Target, a bacterial glyoxalase-like domain-containing protein: MKLHGAILFVKDLDRMASFYGETLGLPALPASCTTSWPSFEAGFGLHAIPPHIADEIEITNPPRIREETPIKLIFTVTDLAGEVSRLQAAGVQLELKPWGAADGIDPEGNVFQLVGV

Starting minibinder: MDLSNLTEDQAFELLRIAVRAARARRAQGKPAFVSMLGFMPPPGSRRVTSILSYLDENDERVTLVLDFDLDS

Structure prediction before any mutation:
Amino acid sequence: MKLHGAILFVKDLDRMASFYGETLGLPALPASCTTSWPSFEAGFGLHAIPPHIADEIEITNPPRIREETPIKLIFTVTDLAGEVSRLQAAGVQLELKPWGAADGIDPEGNVFQLVGV
Amino acid sequence: MDLSNLTEDQAFELLRIAVRAARARRAQGKPAFVSMLGFMPPPGSRRVTSILSYLDENDERVTLVLDFDLDS
Repeated sequence: MKLHGAILFVKDLDRMASFYGETLGLPALPASCTTSWPSFEAGFGLHAIPPHIADEIEITNPPRIREETPIKLIFTVTDLAGEVSRLQAAGVQLELKPWGAADGIDPEGNVFQLVGV
Repeated sequence: MDLSNLTEDQAFELLRIAVRAARARRAQGKPAFVSMLGFMPPPGSRRVTSILSYLDENDERVTLVLDFDLDS
């Protein structure tokens, strides 16, 4: 058995694709592999929530962390302290932990973690 | 409830229920969340298993496992 990856369902597909691809710097997969949804290396993808449901979702500014989230995505970086510094300067809500990880919140309030290699 | 053969529209209607529960809780000043994360299907498939999780009106975590076809 092998995990092929995860899909995050999002309200604002363009904003979220820009966050993960441009701000976080995840390598995007070619469009020929992802005709239905944006995808990134290591099996991560984004799928839009239909507009009539998405319009009912309230996203605060800044986004509030979602309490008691059951799943957290973890991304590896080569220079954790440097990436945390760069992302905080770009306005990303991100906290470096003493045990060598950083917890962050994406633009829609989903929790993610960065860990060093 | 048998959630093993949904259309995309049906799966997202269940998401709407969770979204409305979260709005009602926020209106009462209570903590709220909605989480919907799917397992990416292998190449050639659009079949997704998703975990939909939220807090209901009784402060209980509800977790639903949804099977549906994306773009169906």

Nothing here is measured in a lab: every structure and every effect is a computational prediction.

## Variant 1

Q: The starting binder is the first reference. What do the mutations F12Y, R23T and G38Q do to it?

A: Predicted affinity is lower, so the reference stays. Originally, binder F12 rests against target F9, I49, P50 and I53, R23 forms a salt bridge with target E56, and G38 makes a backbone hydrogen bond with target I7. The variant cannot be placed reliably, so contacts cannot single out a cause.

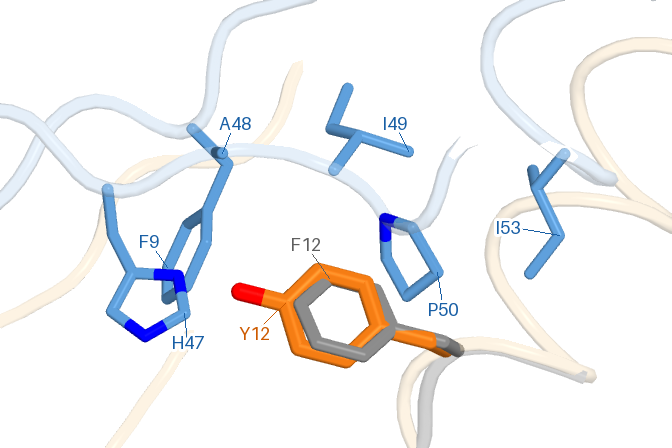
F12Y, overlaid on the reference pose near target F9, I49, P50 and I53, with the old side chain gray, the new one orange and target residues blue. Only one of the repeated predictions is pictured each time, with dashes for its possible hydrogen bonds; the text goes by what most predictions agree on, which may be fewer bonds.

## Variant 2

Q: How does the loop mutation D71M fare?

A: It gives higher predicted affinity and becomes the reference. D71 hydrogen-bonds to target S36, whereas M71 has no stable partner. The benefit may be indirect: binder S72 gains a backbone hydrogen bond to target S36, while binder S35 and I51 meet target T69 and I71, respectively.

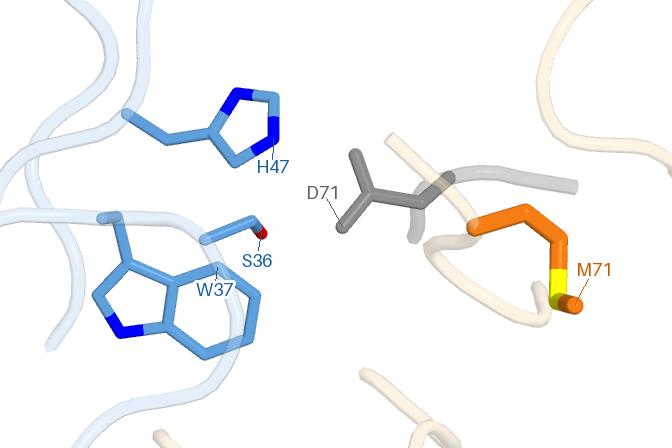
D71M beside target S36, W37 and H47.

## Variant 3

Q: What follows from L37M in the binder's first strand?

A: Predicted affinity is higher, and the mutation is kept. Methionine retains leucine's contacts with target L8 and I71 and also reaches L73. A longer, flexible side chain probably fits this nonpolar patch better.

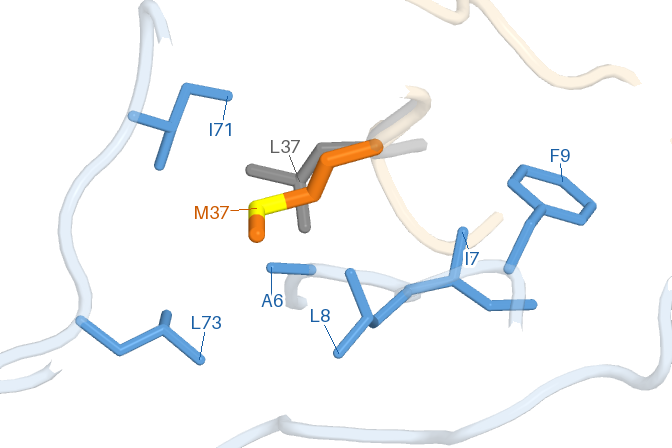
L37M among target L8, I71 and L73.

## Variant 4

Q: Does the loop mutation F33L make a difference?

A: Predicted affinity is about the same, and the reference stands. F33 lies against target R66 and E68, which leucine only grazes, suggesting that the ring's packing contributes little.

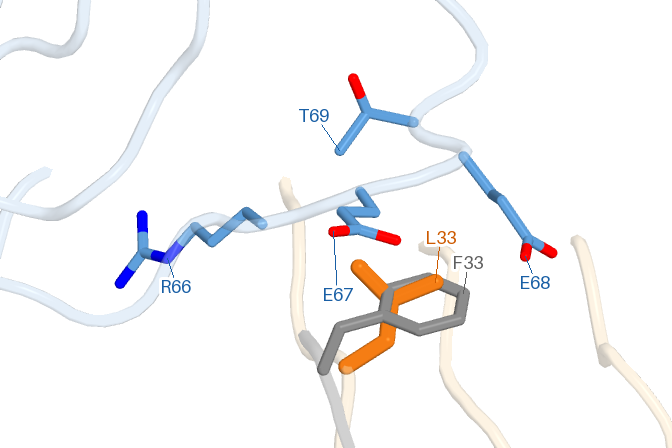
F33L near target R66, E67, E68 and T69.

## Variant 5

Q: What does I51F do in the binder's second strand?

A: It joins the reference with higher predicted affinity. Isoleucine touches target P70 and I71, phenylalanine only I71, and binder M40 gains target G43. These contacts do not clearly explain the improvement.

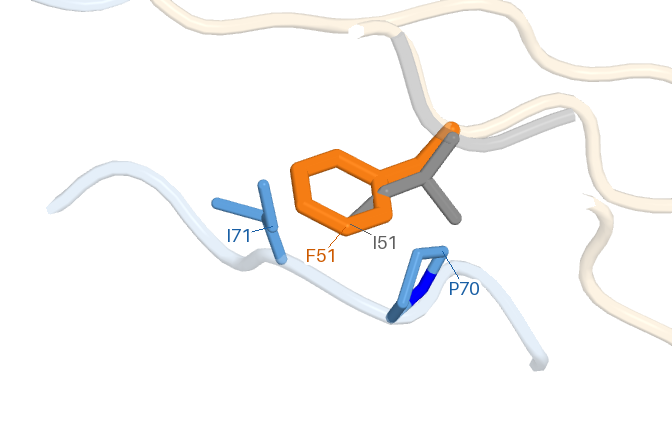
I51F beside target P70 and I71.

## Variant 6

Q: How does S35E, in the first strand, compare with the reference?

A: Predicted affinity is much lower, so serine stays. Glutamate keeps serine's contact with target T69, adds a hydrogen bond to it and reaches target R66. However, binder R26 loses its packing against target R64, and binder M40 loses target G43. Accommodating a larger, charged group may cost more than the new contacts return.

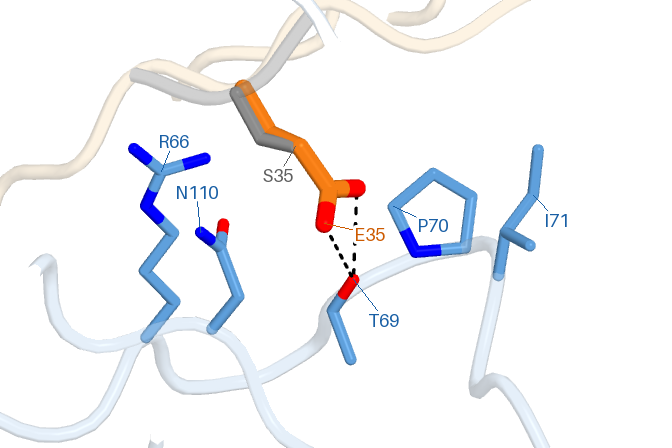
S35E near target R66, T69 and P70.

## Variant 7

Q: What happens when M37L, P41A and P42R are combined?

A: The variant has lower predicted affinity and is dropped. Position 37 loses target L73, position 41 leaves target W37, and R42 only brushes target H4, where proline sits snugly. The first mutation reverses an earlier gain, and removing two prolines may also loosen the loop.

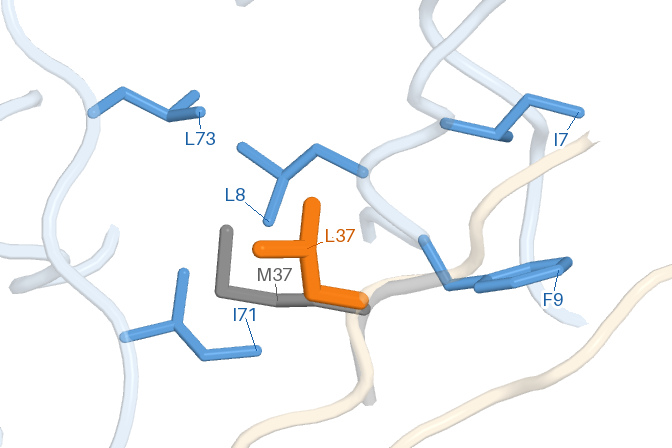
M37L among target L8, I71 and L73.

## Variant 8

Q: How do the loop mutations P42Y and S72N fare together?

A: Predicted affinity is far lower; neither is kept. Tyrosine loses most of proline's contact with target H4. Position 72 retains its backbone hydrogen bond to target S36 but loses the one to H47. Binder M40 also parts from target A6, G43 and F44. Either mutation could be responsible.

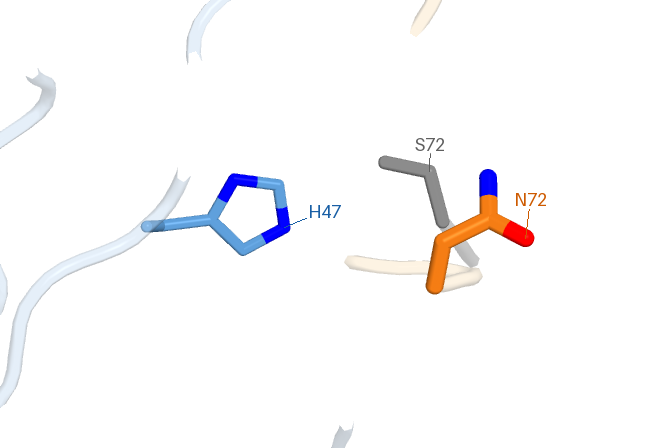
S72N beside target H47.

## Variant 9

Q: What is the effect of L15F, F39Y and L70Q?

A: Much lower predicted affinity leaves the reference unchanged. There, binder L15 touches target I49 and I53, F39 touches target L3, and L70 nestles against target F9, W37 and H47. Polar glutamine may suit that aromatic patch poorly, but the variant has no dependable pose and no mutation is isolated.

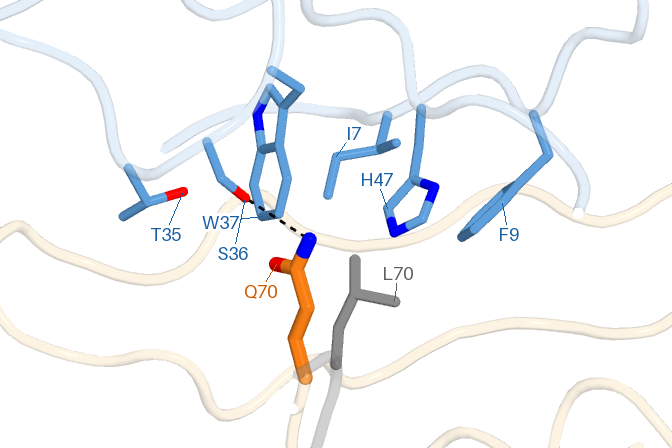
L70Q near target F9, W37 and H47.

## Variant 10

Q: What comes of pairing F12H with M40Q?

A: Predicted affinity is far lower, and both are discarded. Position 12 keeps target P50 and I53 but loses F9. Q40 gains hydrogen bonds to target W37 and the G45 backbone, yet gives up methionine's packing with target H4, G43 and F44. The polar bonds apparently fail to replace the packing lost across both sites.

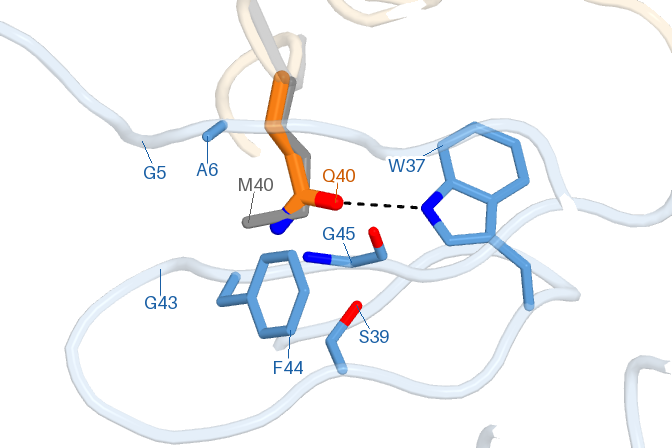
M40Q among target G5, A6, W37 and G45.

## Variant 11

Q: How does L55Y fare in the second strand?

A: It is set aside with lower predicted affinity. Leucine just grazes target E68 and tyrosine makes no lasting contact, so the interface offers no clear explanation.

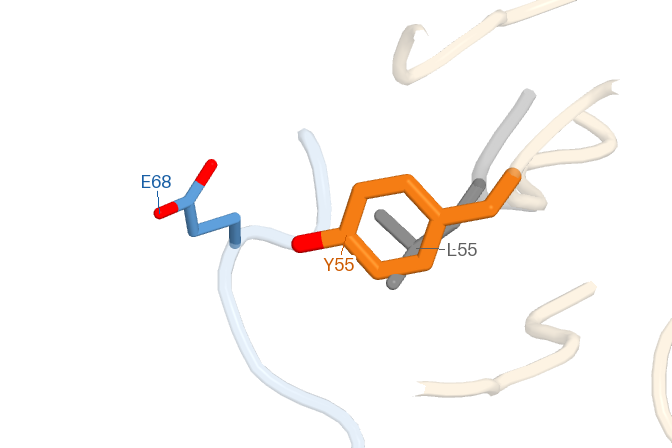
L55Y near target E68.

## Variant 12

Q: What does the charge reversal R61E do in the third strand?

A: Predicted affinity is lower, so arginine remains. R61 lies along target E68 and hydrogen-bonds to its backbone. Glutamate loses both interactions and places a negative charge beside another, probably causing repulsion.

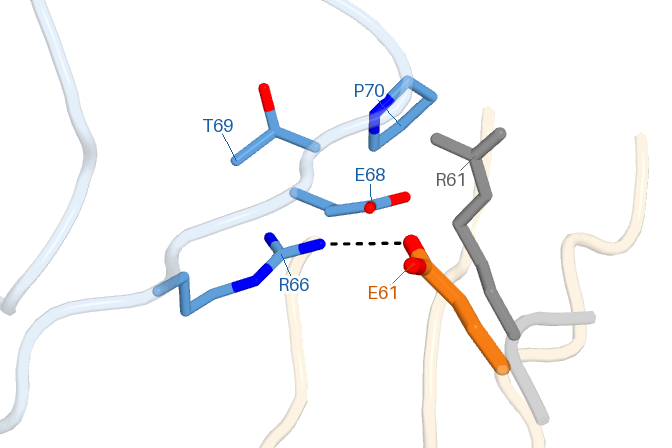
R61E near target R66, E68 and T69.

## Variant 13

Q: What happens when R16L accompanies F33L?

A: Predicted affinity is higher, and both enter the reference. L16 touches target I53 as arginine does, while position 33 keeps target R66 and loses E68. Since F33L alone is neutral in an earlier reference, the gain may come from placing nonpolar leucine beside target I53, though R16L is not tested alone.

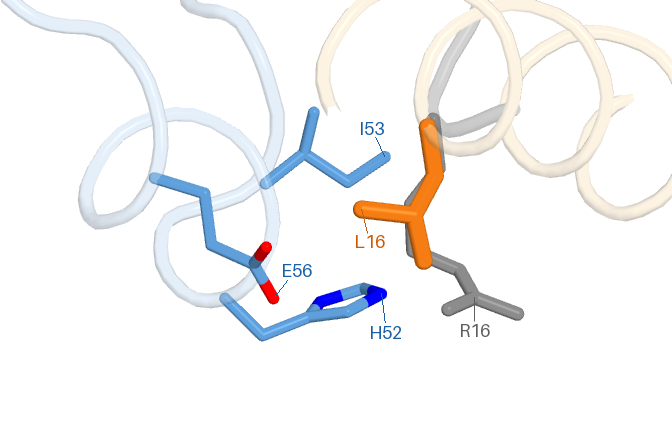
R16L beside target H52, I53 and E56.

## Variant 14

Q: How does the binder respond to M40A?

A: Its predicted affinity is lower, and methionine is retained. Alanine preserves the backbone hydrogen bond to target G5 and packing with G5 and A6, but cannot reach target H4, W37, G43 or F44. As variant 10 also suggests, this site seems to favor a long, nonpolar side chain.

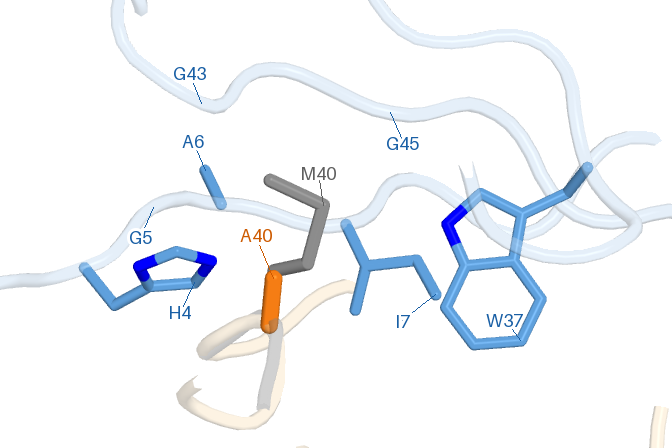
M40A among target H4, G5, A6 and W37.

## Variant 15

Q: What do the strand mutations S53A, L55Y and D67P do together?

A: They yield higher predicted affinity and form the new reference. A53 settles against target P70, which serine only skims, and binder M37 gains target T69 and P70. Positions 55 and 67 lack stable target contacts before and after. L55Y alone is unfavorable in variant 11, but credit within this combination cannot be assigned.

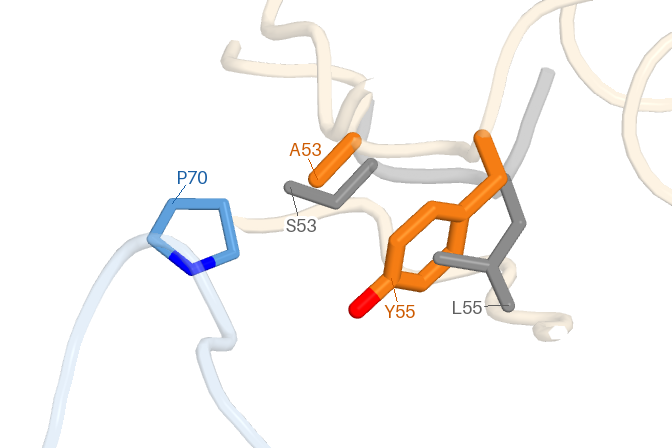
S53A and L55Y with target P70.

## Variant 16

Q: What is the result of V48L in the second strand?

A: Predicted affinity comes out lower, so valine stays. Leucine presses against target I7 and F9, whereas valine hardly reaches I7. Meanwhile, binder P42 loses target H4 and binder L70 loses target H47, so the added bulk may displace useful contacts.

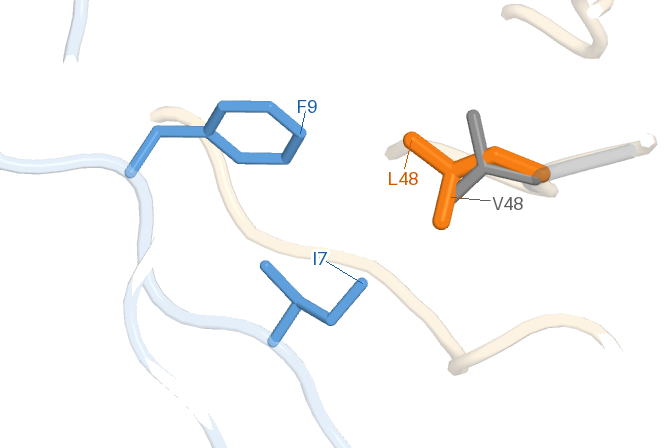
V48L beside target I7 and F9.

## Variant 17

Q: How do V34I and M37F compare with the reference?

A: With much lower predicted affinity, the pair is dropped. Either residue at position 34 only brushes target R66. F37 keeps target P70 and I71 but loses L8 and T69. A rigid ring may fit less well than methionine, although V34I could contribute.

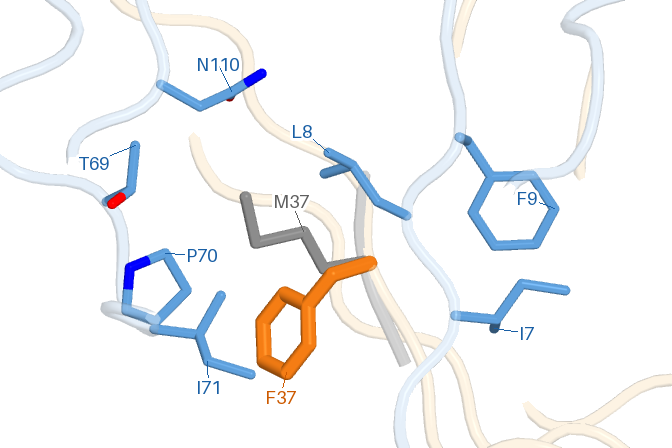
M37F among target L8, T69, P70 and I71.

## Variant 18

Q: What follows from M37L together with P43E?

A: Predicted affinity is far lower, and the reference holds. L37 retains target L8 and I71 but loses T69 and P70, while E43 gives up most of proline's contact with target H4. This agrees with the earlier preference for M37, though the two effects are not separated.

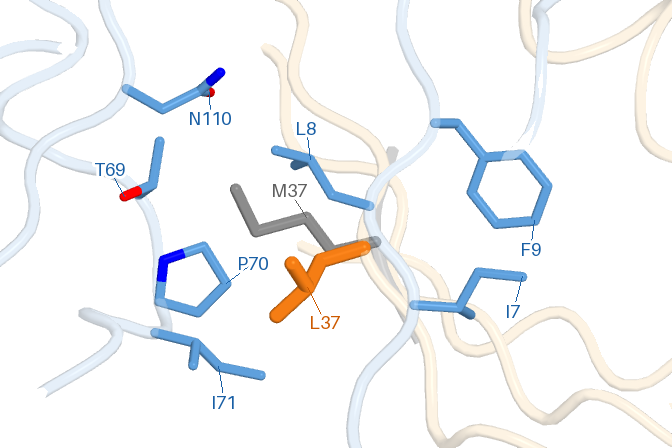
M37L near target L8, T69, P70 and I71.

## What the predictions favor

The best design is variant 15, with far higher predicted affinity than the start and a confidently modelled interface. It carries R16L, F33L, L37M, I51F, S53A, L55Y, D67P and D71M.

Final binder: MDLSNLTEDQAFELLLIAVRAARARRAQGKPALVSMMGFMPPPGSRRVTSFLAYYDENDERVTLVLPFDLMS

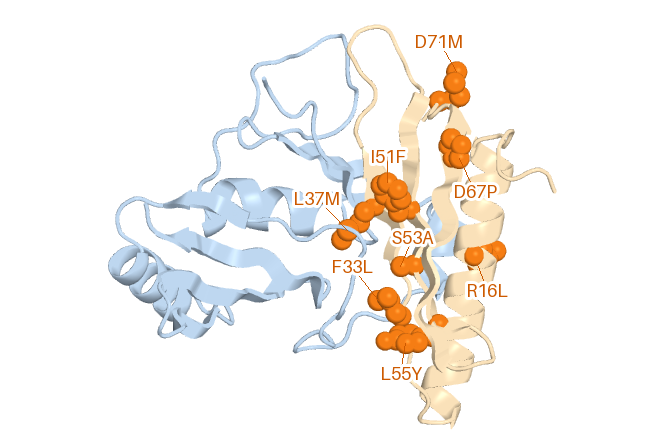
The final complex, with the target pale blue, the binder pale orange and side chains that differ from the start as orange spheres.

The predictions favor a binder that pairs backbone to backbone with the target, through binder M36, G38 and M40 opposite target F9, I7 and G5. Single mutations support long, flexible, nonpolar side chains here: M37 against target L8, T69, P70 and I71, and M40 against target G5, A6 and F44. They also support aromatic F51, small S35 and V48, positive R61 beside target E68, and methionine over aspartate at binder position 71.

Other preferences rest on combined mutations or modelled contacts alone. Nonpolar binder F12, L15, L16 and V19 cover the patch around target I53, and binder R20 and R23 engage target E56. Binder A53 meets target P70, binder L70 meets target F9, W37 and H47, and the binder's prolines 41 to 43 rest against target W37 and H4.

The predictions disfavor glutamate at binder positions 35 and 61, a short side chain at 40 and extra bulk at 48. Less certainly, they disfavor polar replacements at 12, 40 and 70, a ring at 37, and loss of the loop prolines.